# Mutating a minibinder against a winged helix-turn-helix protein

The target is a winged helix-turn-helix domain-containing protein from Pseudomonadota.

Target sequence: MPNASYQPSMALREHMLNGERVSLLEAMLLFGVQNPNAEFDRIKKDGFLIKSDRVPMAKILRRINEYAVCKPPEQLPIREIQMTEYWISR

Starting binder: SDDDDDDSEEQKKYIERNVKLLMKVIDSIFYIVKNRLYAGGGIDVEKVAKLRKKFRKKFKKKIRKTLRKGGDIEDVLVEAVRYATKQLQ

Predicted starting complex, target first:
């Protein structure tokens, strides 16, 4: 791809268009998107459906750890803590 | 009464256990933000230590409050990312 510079919102959109799920934390920490909901709104305006689901926090932390050397707590008595992940529905 | 004391003590143990675990996440957030903003170096180590201490105190308190009232921990974590980003810039 000949684009010369990193564009956080475009990178996030491309990630989601490839079928990947993302949380607000991941959008901010991994992609550098300062306002993920604004990008979700732009995706919706472009005719895509954004879906979401509540998932265990541990799922999100494990995904972040792959890229950011973040180690989630291994034994969580707090499994009931939930976070939201988003994806583009096809 | 004994039941009230037992409920209060068990709730207190639950909250403090979760605070300890969630502070590990808070520490990871600060680390990730710091490293992204200062990947090229040039960071004042003493300033970062003071900011980290302030950040930990603020979000430990917010986590405890949110757990006590049954609020959404995700909102606290998102706020922590934004706060760390603003303070470390």
């Amino acid at each position: 791809m000949p684009n010369a510079s990193y564009q956080p919102s475009m990178a996030l959109r491309e990630h989601m268009l490839n079928g990947e799920r993302v949380s607000l934390l991941e959008a901010m920490l991994l992609f550098g998107v300062q306002n993920p909901n604004a990008e979700f709104d732009r995706i919706k305006k472009d005719g895509f459906l954004i879906k979401s689901d509540r998932v265990p926090m541990a799922k999100i932390l494990r995904r972040i750890n792959e890229y950011a050397v973040c180690k989630p707590p291994e034994q969580l008595p707090i499994r009931e803590i939930q976070m939201t992940e988003y994806w583009i529905s096809r | 009464s004994d039941d009230d004391d037992d409920d209060s003590e068990e709730q207190k143990k639950y909250i403090e256990r979760n605070v300890k675990l969630l502070m590990k996440v808070i520490d990871s957030i600060f680390y990730i933000v710091k490293n992204r903003l200062y990947a090229g170096g040039g960071i004042d180590v003493e300033k970062v230590a003071k900011l980290r201490k302030k950040f930990r105190k603020k979000f430990k308190k917010k986590i405890r409050k949110t757990l006590r009232k049954g609020g959404d921990i995700e909102d606290v974590l998102v706020e922590a990312v934004r706060y760390a980003t603003k303070q470390l810039q």

All structures and effects here come from a prediction model, so real binding may differ.

## S28H, A39P and V45E

Per the model, S28H, A39P and V45E probably leave affinity about where it was. In the binder's first helix, Ser28 only grazes target Cys70, and histidine finds no lasting partner. Binder positions 39 and 45 stay off the interface. The starting design remains the incumbent.

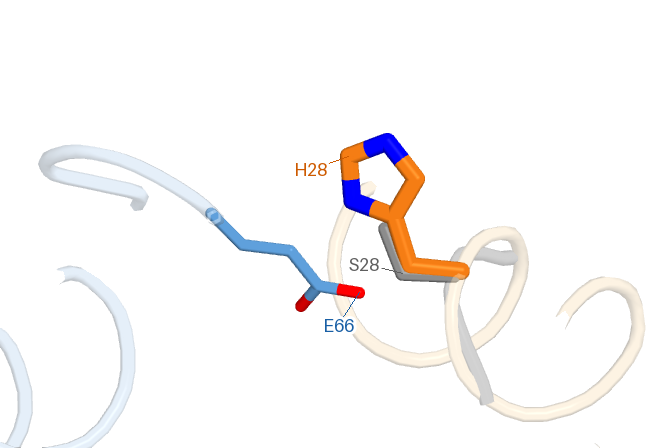
S28H near target Glu66, with the old binder laid onto the new pose (old side chain gray, new orange, target residues blue). These views use one predicted model apiece and draw its polar contacts as dashes; some don't hold up in repeat predictions, and the text doesn't count them.

## Y14R and V78L

In the Y14R/V78L variant, the binder's predicted hold is stronger. Val78, in the binder's third helix, rests against target Leu24 and Met28, and the longer leucine also reaches Leu25, plausibly filling this hydrophobic patch better. Binder Arg14 gives up tyrosine's hydrogen bond to target Glu80. Neither mutation is tested alone, and both enter the new incumbent.

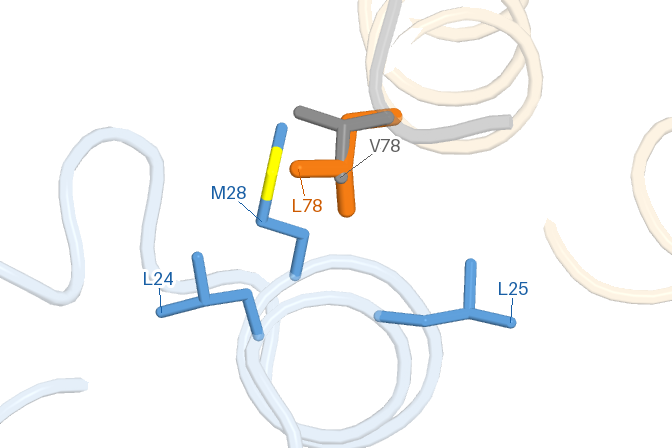
V78L with target Leu24, Leu25 and Met28.

## N18F and I29H

I'd call N18F with I29H a heavy loser for predicted binding. Binder residue 18 moves from target Ile78 to Leu76 and Ile81, while His29 keeps isoleucine's contact with target Leu29. The binder repositions, and its Leu22 leaves target Met57. A polar ring may be a poor partner for leucine.

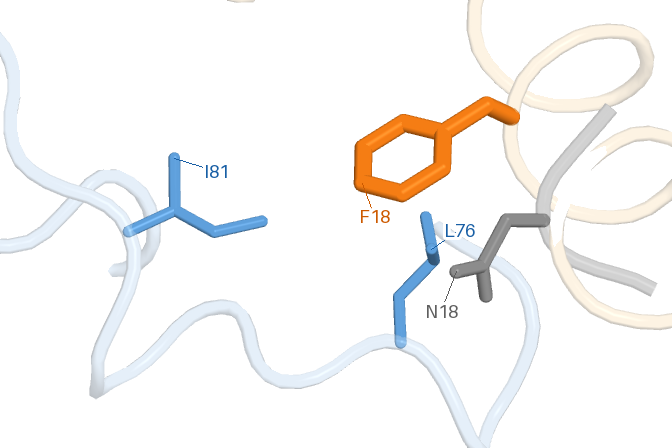
N18F with target Leu76 and Ile81, the old binder laid onto the new pose.

## D7L, N18K and L21A

The model suggests that D7L, N18K and L21A together hardly alter affinity. Binder Lys18 stays against target Ile78 and adds a salt bridge to Glu80. Binder Ala21 keeps target Pro77 but loses Leu76, and position 7 makes no stable contact. Gain and loss may cancel, and the incumbent stands.

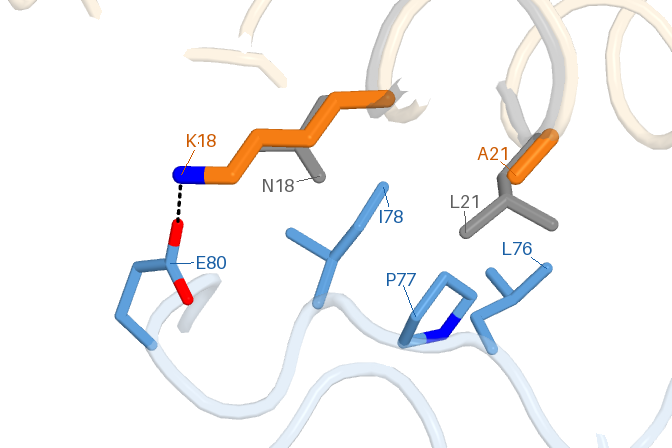
L21A and N18K with target Leu76, Pro77, Ile78 and Glu80.

## I32R, I73F and E74I

With I32R, I73F and E74I, the predicted hold is far weaker, and the model cannot place the binder reliably. In the incumbent, Ile32 meets target Leu29, Ala68 and Cys70, Ile73 meets target Ile81, and Glu74 meets target Met83. Forcing arginine's charge into a nonpolar site is one possible cause.

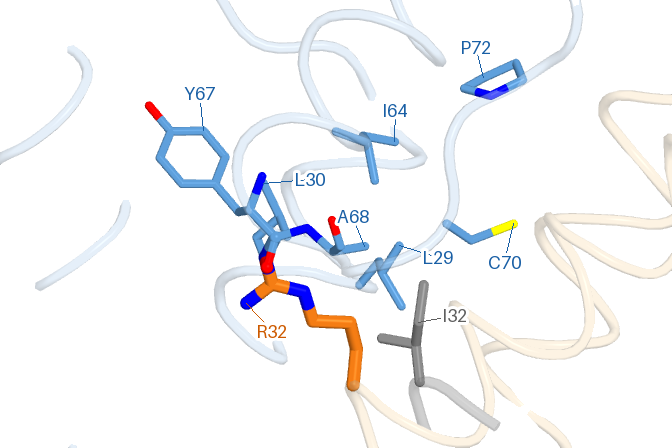
I32R with target Leu29, Ile64, Ala68 and Cys70.

## K24F and L78W

I'd rate K24F with L78W a major loss for modelled binding. Binder Phe24 extends lysine's contact with target Pro73 to Lys71 and Pro72. Binder Trp78 keeps target Leu24 and Met28 but trades Leu25 for Pro36, suggesting that its ring is too big to sit where leucine does.

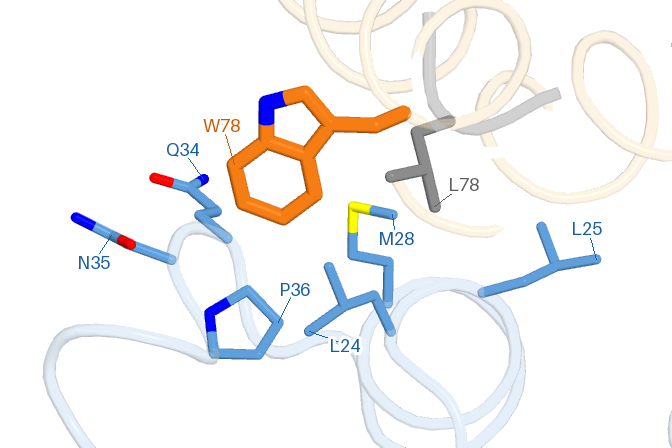
L78W with target Leu24, Leu25, Met28 and Pro36.

## N18E, I29R and N35R

Per the model, N18E, I29R and N35R probably lower affinity sharply. Binder Glu18 lies against target Pro77 and hydrogen-bonds to the Ile78 backbone, Arg29 bonds to target Leu29's backbone, and position 35 stays unengaged. But the binder moves, and its Ile32 loses target Leu29. The new bonds may not repay the disturbed hydrophobic packing.

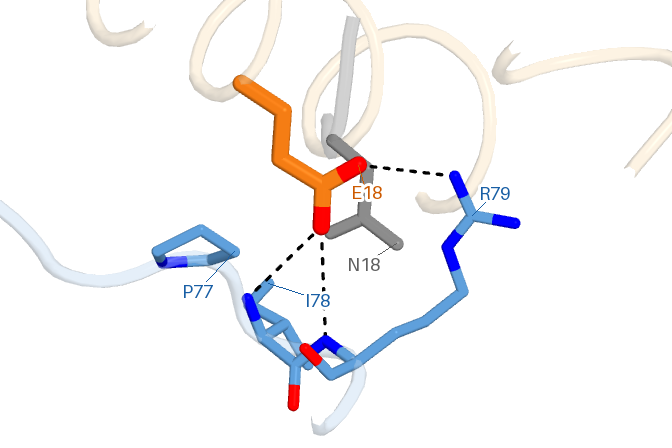
N18E with target Pro77, Ile78 and Arg79.

## N18M, L22S and Y31W

In the N18M/L22S/Y31W variant, the computed hold is weaker. Binder Leu22 nestles among target Met57, Ile78 and Ile81, whereas small, polar serine only brushes Ile81, likely leaving a gap. Binder residue 18 switches from target Ile78 to Ile81, and Trp31 loses tyrosine's faint contact with target Cys70.

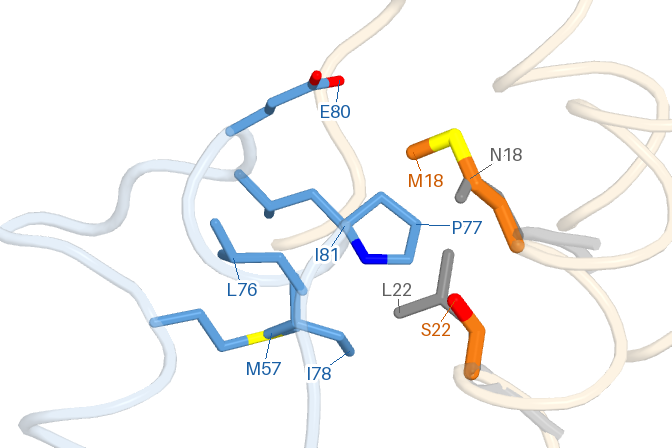
N18M and L22S with target Met57, Ile78 and Ile81.

## N18L, L77E and L78M

I'd count N18L, L77E and L78M as a big loser for predicted binding. Binder Leu18 retains target Ile78, but the binder settles differently and its Met78 misses target Leu25. Binder Glu77 keeps leucine's contact with target Leu25 and adds Met83, though burying a carboxylate against such greasy residues is probably costly.

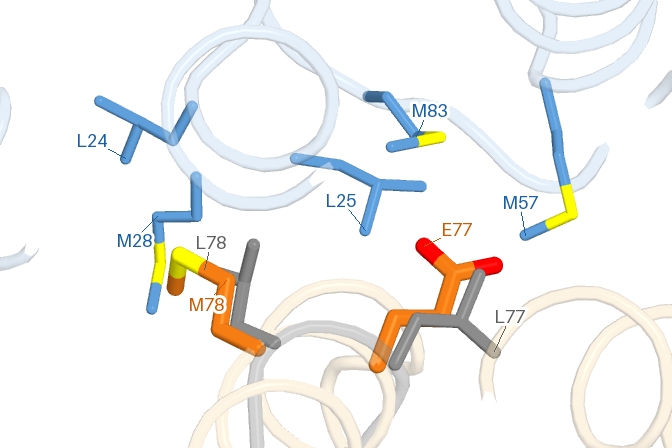
L78M and L77E with target Leu24, Leu25, Met28 and Met83.

## L21F, V25F and I32F

The model expects L21F, V25F and I32F to lower affinity. Binder Phe21 adds target Leu61 and Pro73. Binder Phe25 keeps target Leu61 and swaps Pro73 for Leu25, Met57 and Pro72, while Phe32 trades target Ala68 and Cys70 for Leu30 and Val69. These broader contacts don't explain the decline, though the rings may crowd the helix.

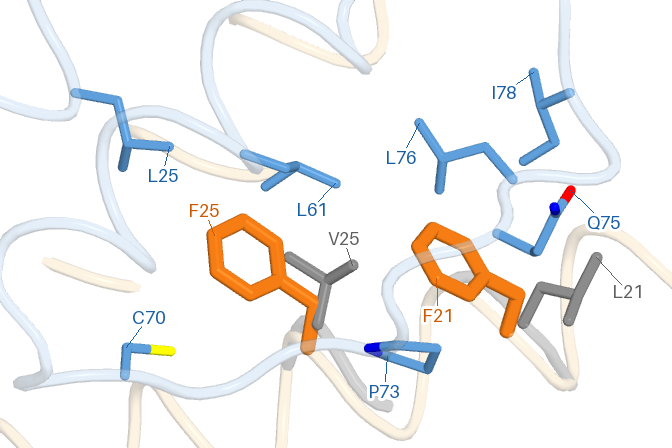
L21F and V25F with target Leu25, Leu61, Pro73 and Leu76.

## L21A, S28D and Y31E

With L21A, S28D and Y31E, the binder's hold is predicted to be stronger. Binder Ala21 meets target Pro73 instead of Leu76 and Pro77, and neighboring Leu22 picks up target Leu76. Binder Asp28 makes firmer contact with target Cys70 than serine did, while Glu31 makes none that lasts. The first helix may seat better, but L21A also appeared in a neutral variant, and credit cannot be divided. All three carry into the new incumbent.

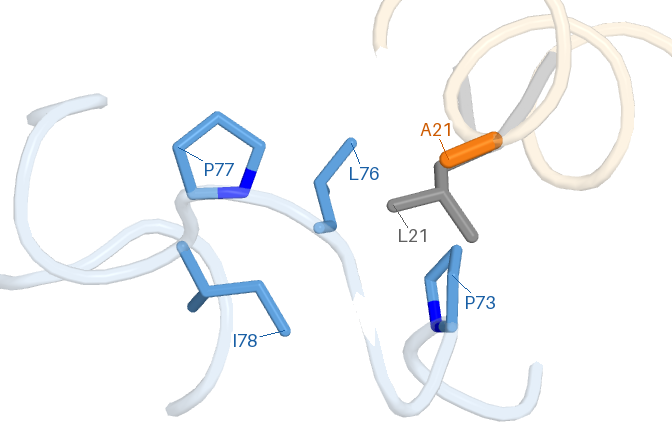
L21A with target Pro73, Leu76, Pro77 and Ile78.

## I29Y and V81P

I'd call I29Y with V81P a severe setback for predicted binding. Binder Tyr29 spreads from target Leu29 to Leu25 and Cys70, and Pro81 adds target Leu25 to valine's Met28 and Leu29. Yet binder Leu22 loses target Met57, and Leu77 loses target Leu25. Proline lacks a backbone hydrogen-bond donor and may distort the third helix.

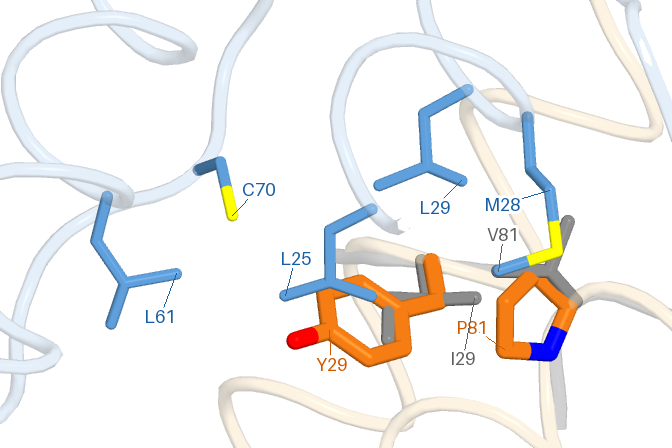
V81P and I29Y with target Leu25, Met28, Leu29 and Cys70.

## A21Q, L77K and Q89W

Per the model, A21Q, L77K and Q89W probably cut affinity drastically, leaving no trustworthy arrangement of the complex. In the incumbent, Ala21 touches target Pro73, Leu77 touches target Leu25, and Gln89 skims target Gln34. Like glutamate earlier, lysine at binder position 77 may be an unwelcome charge in a hydrophobic spot.

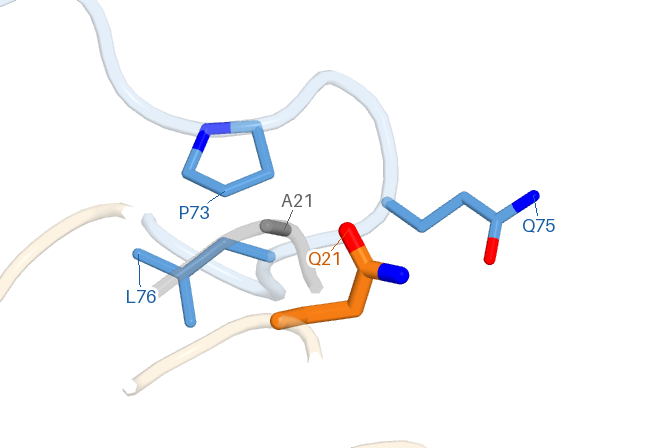
A21Q with target Pro73, Gln75 and Leu76.

## I29W and I73L

In the I29W/I73L variant, the modelled hold is much weaker. Binder Leu73 keeps isoleucine's contact with target Ile81. Binder Trp29 reaches beyond target Leu29 to Leu25 and Leu61, while binder Leu22 loses target Leu76 and Ile81. Bulk at position 29 may lever the helix out of place.

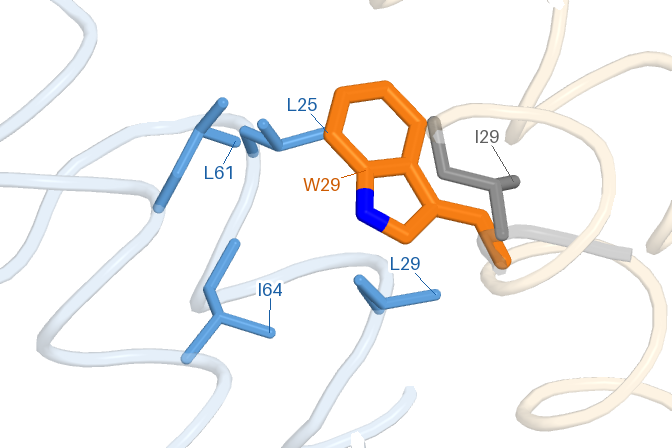
I29W with target Leu25, Leu29, Leu61 and Ile64.

## I32A, R36Y and I73F

I'd judge I32A, R36Y and I73F a large loss for computed binding. Binder Ala32 keeps target Leu29 but no longer reaches Ala68. Binder Tyr36 forfeits arginine's hydrogen bond to the target Leu29 backbone and merely grazes Tyr6, while Phe73 stays against target Ile81. The end of the first helix plausibly loses its anchor.

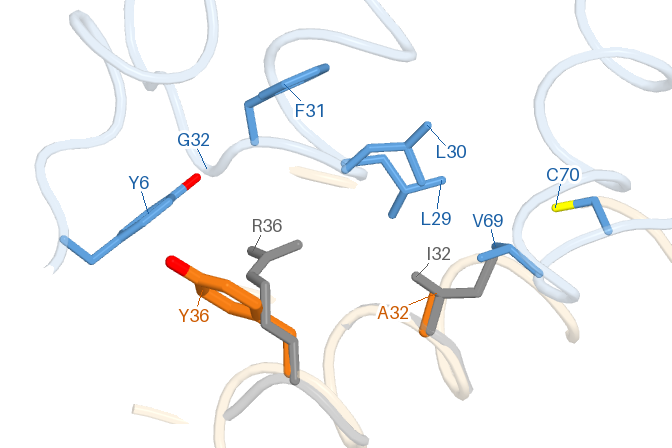
I32A and R36Y with target Tyr6, Leu29, Val69 and Cys70.

## D28G and D72S

According to the model, D28G and D72S likely reduce affinity. Binder Gly28 loses target Cys70, and Ser72, in a loop, drops aspartate's light touch on target Gln82. Binder Ala21 and Val25 both let go of target Pro73, perhaps because flexible glycine loosens their helix.

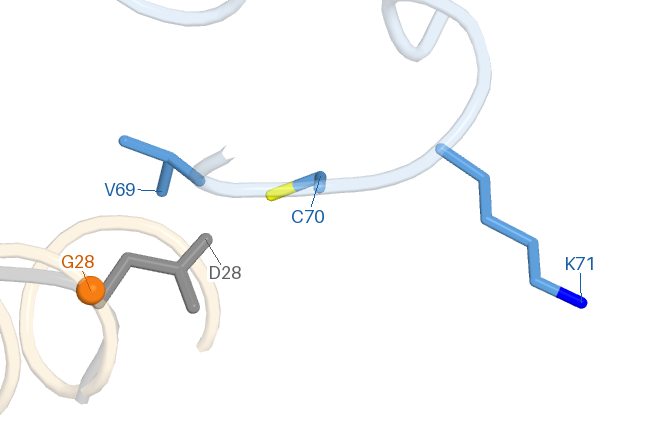
D28G with target Val69, Cys70 and Lys71.

## N18V and E74I

With N18V and E74I, the predicted hold is far weaker. Binder Val18 touches target Pro77 just as asparagine does. Binder Ile74 keeps target Met83 but loses glutamate's salt bridge to Arg54 and its hydrogen bond to the Thr84 backbone. Those polar links to the target's strands are the likelier cause, though E74I is never isolated.

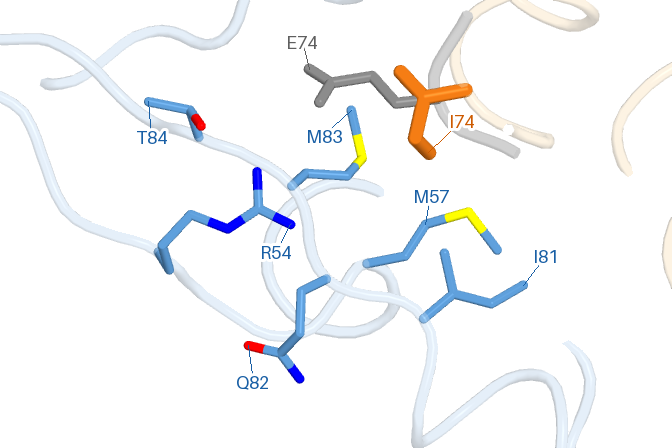
E74I with target Arg54, Met83 and Thr84.

## L22M, D28E and R82Y

I'd call L22M, D28E and R82Y a loser for predicted binding. Binder Met22 keeps target Met57 but exchanges Leu76 and Ile81 for Ile78. Binder residue 28 moves from target Cys70 to Lys71, and Tyr82 retains only a trace of arginine's contact with target Met28. Even conservative swaps may spoil a close fit.

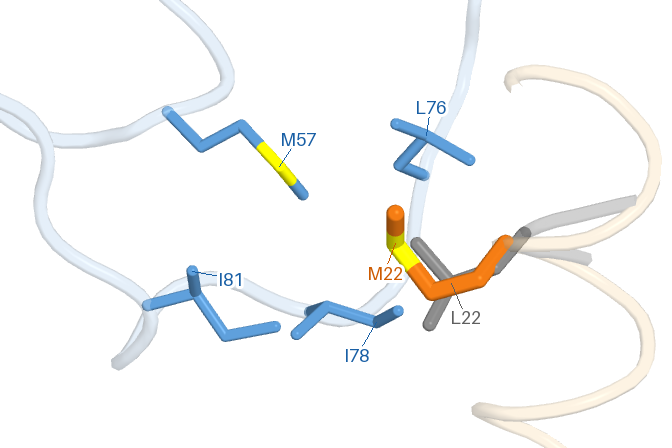
L22M with target Met57, Leu76, Ile78 and Ile81.

## I29A and L77F

Per the model, I29A and L77F probably make little difference to affinity. Binder Ala29 still touches target Leu29, and Phe77 leaves target Leu25 for Met57 and Met83. Both stay nonpolar, which may be why the pair is tolerated. The incumbent stands.

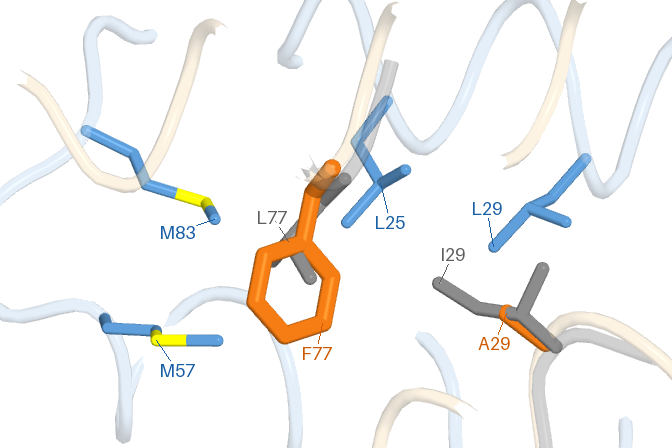
L77F and I29A with target Leu25, Leu29, Met57 and Met83.

## What this target wants from a binder

The best design overall carries Y14R, L21A, S28D, Y31E and V78L. It is predicted to bind better than the start, and the model is confident in its interface.

Final binder: SDDDDDDSEEQKKRIERNVKALMKVIDDIFEIVKNRLYAGGGIDVEKVAKLRKKFRKKFKKKIRKTLRKGGDIEDVLLEAVRYATKQLQ

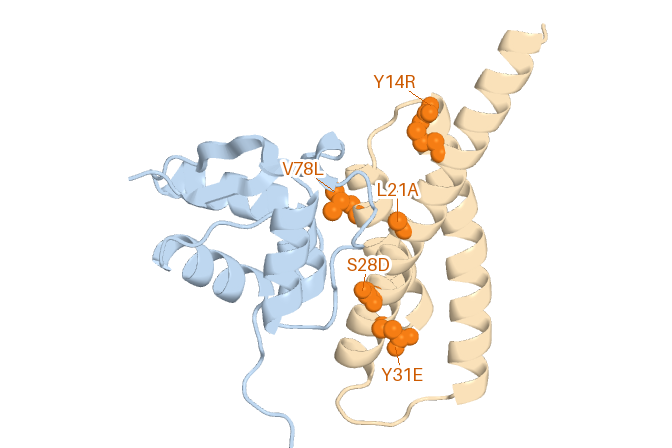
The final complex, with the target pale blue, the binder pale orange and side chains that differ from the start as orange spheres.

Because mutations came in groups, preferences at single positions are inferences. The predictions favor mostly aliphatic side chains on the binder's first and third helices. On the first, Leu22 covers target Met57, Leu76 and Ile81, Val25 covers Leu61 and Pro73, and Ile32 covers Leu29 and Ala68. Alanine suffices at binder position 21, and position 29 accepts isoleucine or alanine.

On the third helix, leucine at 78 suits target Leu24, Leu25 and Met28, supported by binder Val81 and Arg82 against Met28. Binder Ile73 suits target Ile81, and position 77 takes leucine or phenylalanine.

Among polar residues, the predictions favor keeping binder Glu74 for target Arg54 and Thr84, Arg36 for the target Leu29 backbone, and Asp28 beside target Cys70.

They argue against charge at binder positions 32 and 77, large or polar side chains at 29, tryptophan at 78, and proline or glycine within the contacting helices. Added aromatic bulk often widens the contact while lowering predicted affinity, so fit appears to matter more than coverage.